Target, an SGNH hydrolase-type esterase domain-containing protein from Phascolarctobacterium: MRTVACFGDSLIFGFPYGPKESWIAEVEAETGVTMLNYGVCGDCCDDIVYRLKNMYLPEQVEAVLFWGGANDILNGRPQGFVIDDLKRAAEFCAAKKWPLAFVLPLFSADDDFNARAELLRRRMQLEFSGKVFLLDLQEAVGETDRELQAAYFDGIHPTIATYKKLGMCASQLLAGWLKGE

Starting minibinder, 66 residues: NRLYDEFEDLFEKVLKRGSIDKSERQRLNELIFELMKEYREGRSDSGFSMSDLKKYMRLLFKFRII

Folding the sequences together gives this model.
Amino acid sequence: MRTVACFGDSLIFGFPYGPKESWIAEVEAETGVTMLNYGVCGDCCDDIVYRLKNMYLPEQVEAVLFWGGANDILNGRPQGFVIDDLKRAAEFCAAKKWPLAFVLPLFSADDDFNARAELLRRRMQLEFSGKVFLLDLQEAVGETDRELQAAYFDGIHPTIATYKKLGMCASQLLAGWLKGE
Amino acid sequence: NRLYDEFEDLFEKVLKRGSIDKSERQRLNELIFELMKEYREGRSDSGFSMSDLKKYMRLLFKFRII
């Protein structure tokens, strides 16, 4: 069985419901892969990279899944700094010979956020396509204003139903990556 | 409720100062999570409901607590 360390913010943690309702718990249930939850609410990408590089991880960890960017957008961090943080994560994982997946930013219910999320998505695709597995969960939350408002209880944090949809979507999209393909 | 009193004391300190350090952010997040869990499970009258979360939402985002 493969063990993946999942680093990120509230969207990995499963806020407000907690790790049992996080979408990575659904991935574990669907695939049988151990999905360790290292989400910390409020973290920007530099915070997440710091934890990735400095945390003691169980020796069973074989891969990393990394989801950051939402708090960077909310806090106006220059996206060049965000890309540099992601490059540091990728360099660290490569040195460890850990496969790495980045989750692409999701749209929220806010148009200004979404404009920045779209830009960050495109910069990540430019920088990392063919180098790092890019997980796109956008279909689980939709794209129309109606869909996006329904996906989140506060415009950015998923409902419990949306966490389940994210997990089901991710389980399908990660299947090849989790097998080492 | 001791957890709620701790939350209010710490959050008010952060609001008056206008800044937050990493340990304060982590502790406030832990308090919110535990209080919401207690409320959701019906174990405390003074828990932190979804309505309470929405009331503080803008400030919690501003300080990166959630």

The target site combines loop residues F15 to Y17, V40 to D43 and F153 to I156 with helical F13, E21, D47, N71, L74 and I160. All structures and binding effects here are computed, not measured. Each variant makes swaps in the template, the best binder so far.

## Variant 1

Problem: I32 packs against target F15, R40 hydrogen-bonds to the target's Y17 backbone, and I66 touches target F15 and H157. Is I32->Y + R40->Y + I66->V beneficial?

Solution: No, it is predicted to be detrimental. No reliable pose emerges, so contacts cannot explain why.

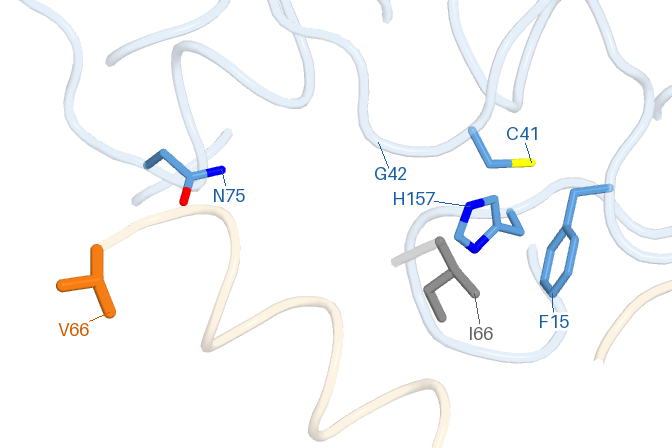
I66->V overlaid on the template's pose near target F15 and H157, with the old side chain gray, the new orange and the target blue. These views use one predicted model apiece and draw its polar contacts as dashes; the description keeps to bonds found in a majority of the models.

## Variant 2

Problem: D21 makes no lasting contact, while I66 touches target F15 and H157. Does D21->T + I66->V favour complex formation?

Solution: Predicted formation is essentially unaffected, and the template stays. T21 remains free and V66 keeps both contacts, suggesting that isoleucine's extra carbon is dispensable.

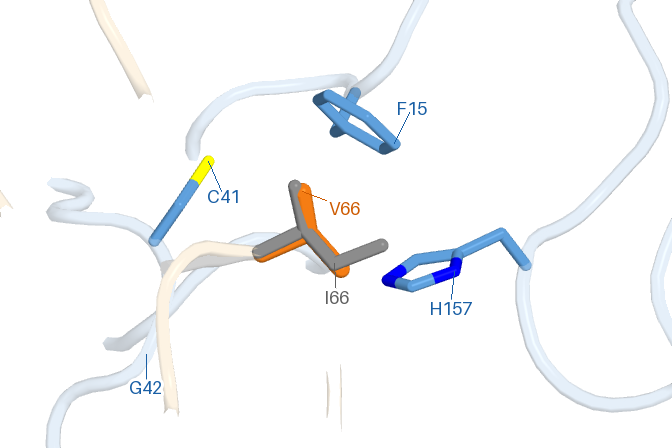
I66->V beside target F15 and H157.

## Variant 3

Problem: F33 lies against target F13 and G18, and F61 against target L74, I156 and H157. Does F33->V + F61->Q give tighter binding?

Solution: Yes, far tighter by prediction, and this becomes the template. V33 meets target F13 and F15, while Q61 only grazes target L74 and I156. Some contacts elsewhere disappear. One or both rings may have been too bulky, but neither swap is isolated.

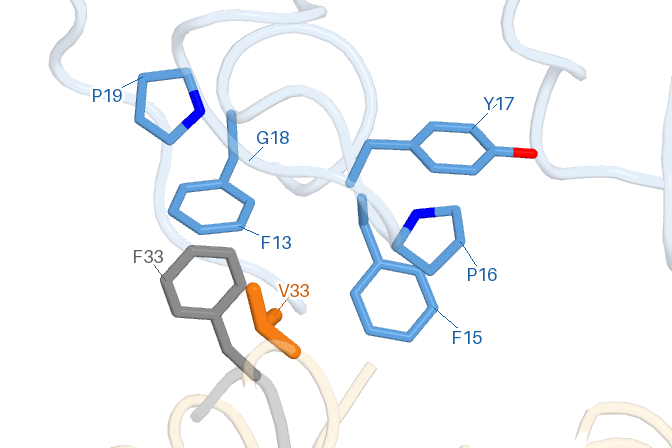
F33->V beside target F13 and F15.

## Variant 4

Problem: V33 touches target F13 and F15, and R40 rests on target Y17. Could V33->M + R40->I weaken the interaction?

Solution: Yes, the model expects it to. M33 keeps both partners and I40 adds target F153, but binder L53, R64 and I66 lose contacts. New hydrophobic packing may come at the expense of fit elsewhere.

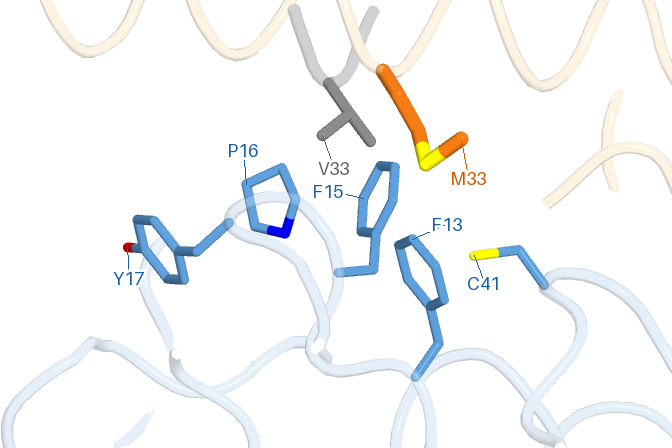
V33->M beside target F13 and F15.

## Variant 5

Problem: V33 sits against target F13 and F15, while Q61 skims target L74 and I156. Does V33->G + Q61->M help engagement?

Solution: No, it is predicted to be highly detrimental, with no dependable pose. Glycine removes the packing side chain and tends to loosen helices, though M61 may contribute.

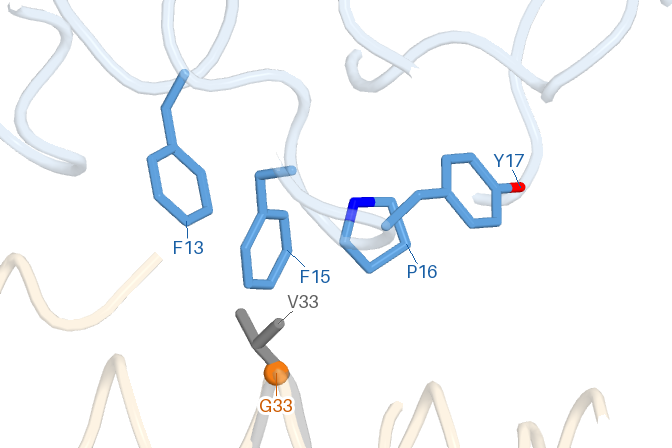
V33->G overlaid on the template's pose near target F13 and F15.

## Variant 6

Problem: I32 touches target F15, M36 grazes target P16, and Q61 skims target L74 and I156. Is the complex favoured or disfavoured by I32->R + M36->A + Q61->L?

Solution: Strongly disfavoured in the prediction. The binder docks differently, with R32 on target F15, A36 brushing target F15 and P16, and L61 on target L74. Added charge and lost bulk may suit this hydrophobic patch poorly.

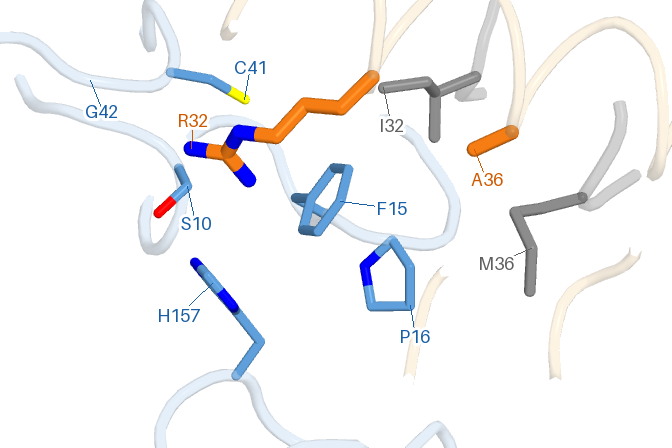
I32->R + M36->A near target F15 and P16.

## Variant 7

Problem: M57 packs against target D154. Does the M57->H variant bind more tightly than the template?

Solution: Yes, it is predicted to, and it becomes the template. H57 keeps the packing and adds a hydrogen bond to target D154. An NH donor probably suits the carboxylate better than methionine does.

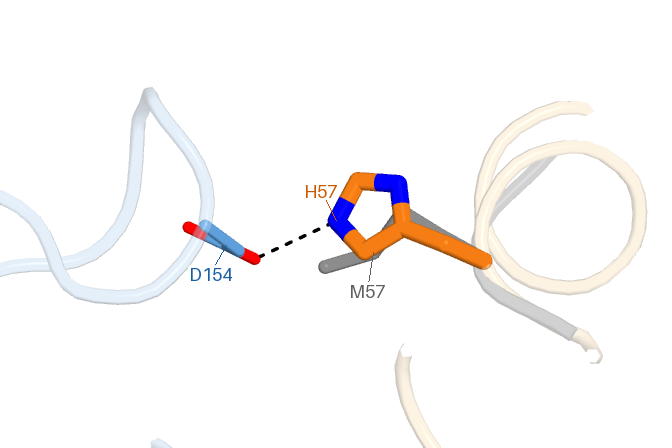
M57->H beside target D154.

## Variant 8

Problem: H57 packs against and hydrogen-bonds to target D154. Could H57->W weaken binding?

Solution: Unlikely; computed binding stays similar, and H57 remains. W57 makes both interactions, presumably because its ring also carries an NH.

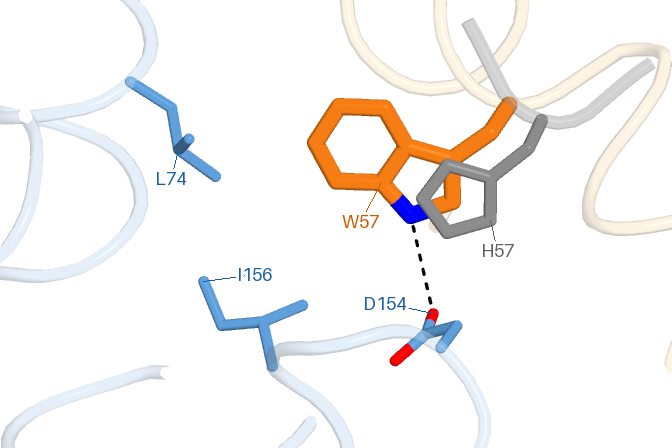
H57->W near target L74, D154 and I156.

## Variant 9

Problem: N29 touches target C41, and H57 bonds to target D154. Can N29->Y + H57->W be regarded as beneficial?

Solution: Yes, it is modelled as beneficial and becomes the template. The pose shifts: Y29 spans target F15, C41 and G42, W57 adds target F15, and R40 forms a salt bridge with target E21. Since H57->W alone was neutral, tyrosine's broad ring probably drives the gain, perhaps together with W57.

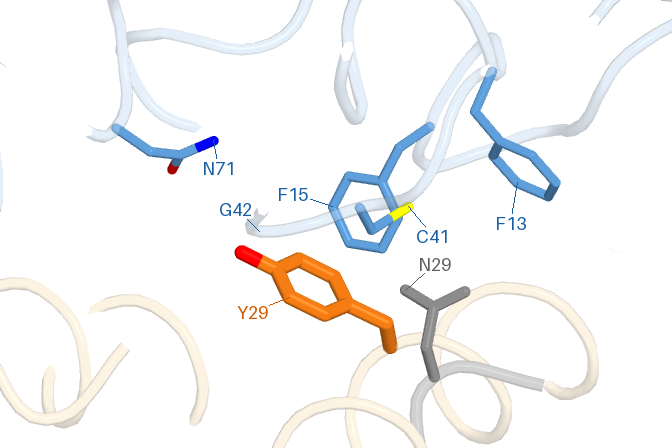
N29->Y beside target F15, C41 and G42.

## Variant 10

Problem: K22 has no stable partner, while R40 touches target Y17 and I160 and pairs with target E21. Does K22->N + R40->P favour the complex?

Solution: No, the prediction strongly disfavours it and yields no trustworthy pose. Proline cannot form the salt bridge and may distort the helix, though N22 could also matter.

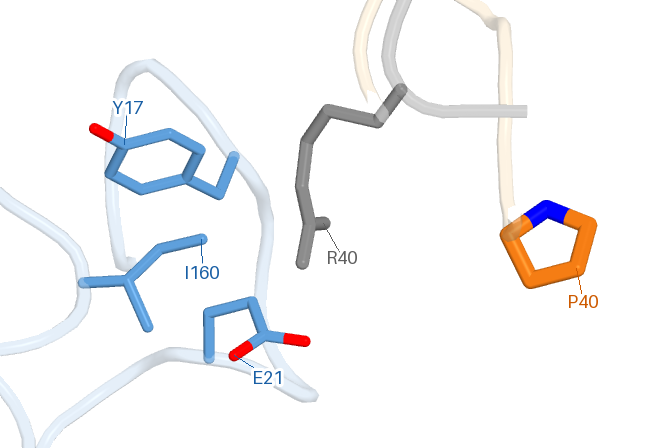
R40->P overlaid on the template's pose near target Y17, E21 and I160.

## Variant 11

Problem: I65, in the binder's tail, makes no consistent contact. Does I65->K tighten binding?

Solution: No, predicted binding is looser. K65 brushes target L74 and N75, while binder K54 loses its hydrogen bond to the target's F153 backbone. That distant loss may explain the decline.

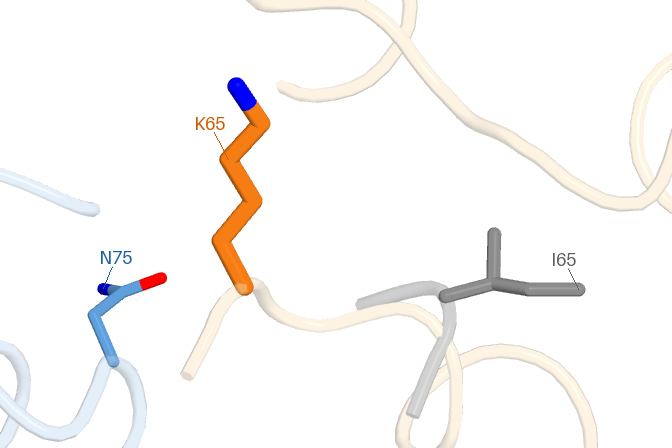
I65->K near target N75, with the old binder overlaid on the new pose.

## Variant 12

Problem: K22 lacks a regular partner, while R25 and R58 hydrogen-bond to the backbones of target G42 and D154, respectively. Could K22->N + R25->T + R58->Y weaken the interaction?

Solution: Yes, severely, according to the model. None of the new residues holds a contact, the pose moves, and binder Q61 releases target D154. The arginines likely anchor both helices.

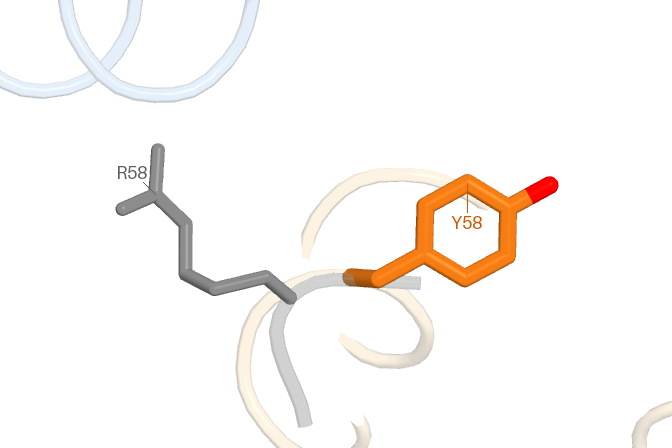
R58->Y, with the old binder overlaid on the new pose and no target residue close enough to draw.

## Variant 13

Problem: Q26 and I66 now have no persistent contacts, and I32 packs against target F15. Does Q26->N + I32->V + I66->V benefit engagement?

Solution: Yes, it is predicted to, and it becomes the template. N26 grazes target C41, V32 keeps target F15, and V66 stays free. Binder R25 gains a salt bridge with target D43. Shorter side chains may let the helix settle better, but no single swap can be credited.

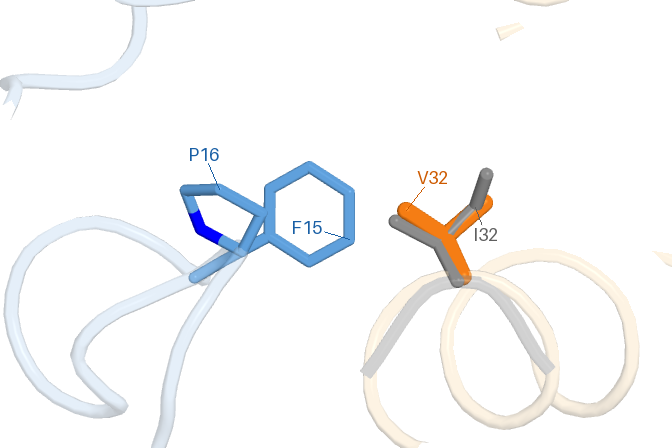
I32->V beside target F15 and P16.

## Variant 14

Problem: Y29 covers target F15, C41 and G42, R40 touches target Y17, E21 and I160, and K54 bonds to the target's F153 backbone. Is complex formation favoured by Y29->F + R40->K + K54->R?

Solution: No, it is computed to be disfavoured. F29 and R54 preserve their contacts. K40 keeps the salt bridge but no longer packs on target Y17 or E21, and binder R25 loses a hydrogen bond to target C41. Arginine's broader tip may matter at 40, although the causes are entangled.

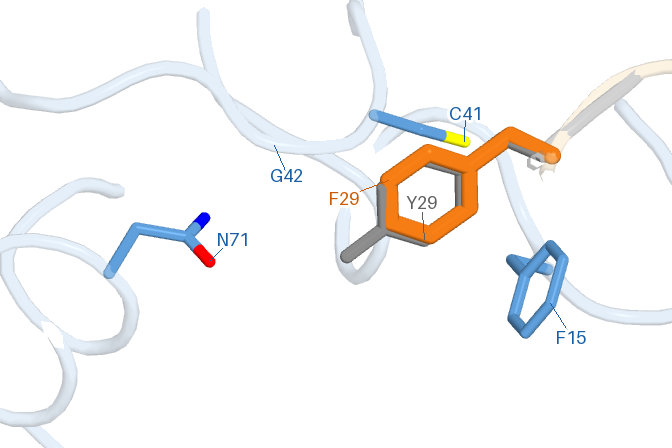
Y29->F beside target F15, C41 and G42.

## Variant 15

Problem: Neither L59 nor I65 holds a target contact. Does the L59->E + I65->K variant bind more tightly?

Solution: No, less tightly by prediction. E59 stays free and K65 meets target N75, but binder R25, K54 and Q61 lose interactions. This echoes I65->K alone, implicating the lysine.

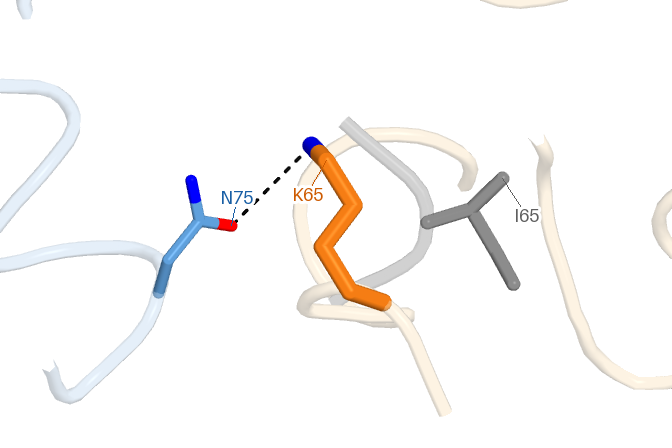
I65->K near target N75, with the old binder overlaid on the new pose.

## What this target wants

Variant 13 is the best design, predicted to bind far better than the start: NRLYDEFEDLFEKVLKRGSIDKSERNRLYELVVELMKEYREGRSDSGFSMSDLKKYWRLLQKFRIV

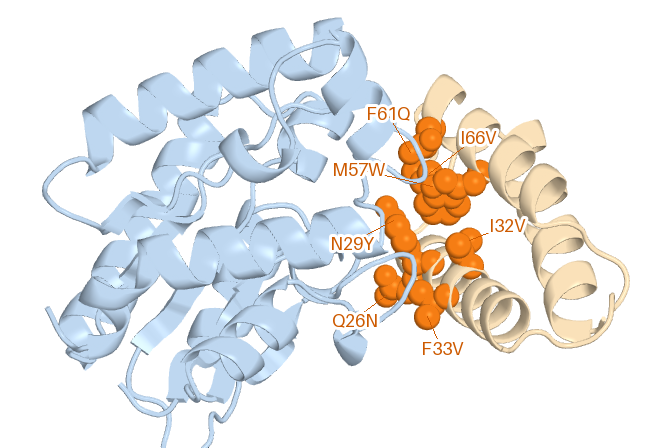
The final complex, with the target pale blue, the binder pale orange and side chains changed from the start as orange spheres.

The predictions favour a hydrophobic centre around target F15: tyrosine at binder position 29, compact valines at 32 and 33, and M36 against target P16, Y17 and F153. Positive charges flank it, with binder K22, R25 and R40 pairing with target D47, D43 and E21, respectively.

On the binder's third helix, they favour hydrogen-bond donors. K54 reaches the target's F153 backbone, while W57, R58 and Q61 converge on target D154. Histidine also serves at 57.

They argue against lysine at 65 and, on evidence from combined swaps, against replacing R25, R40 or R58, putting glycine or proline in the contacting helix, or placing large hydrophobic residues at 33 and 61.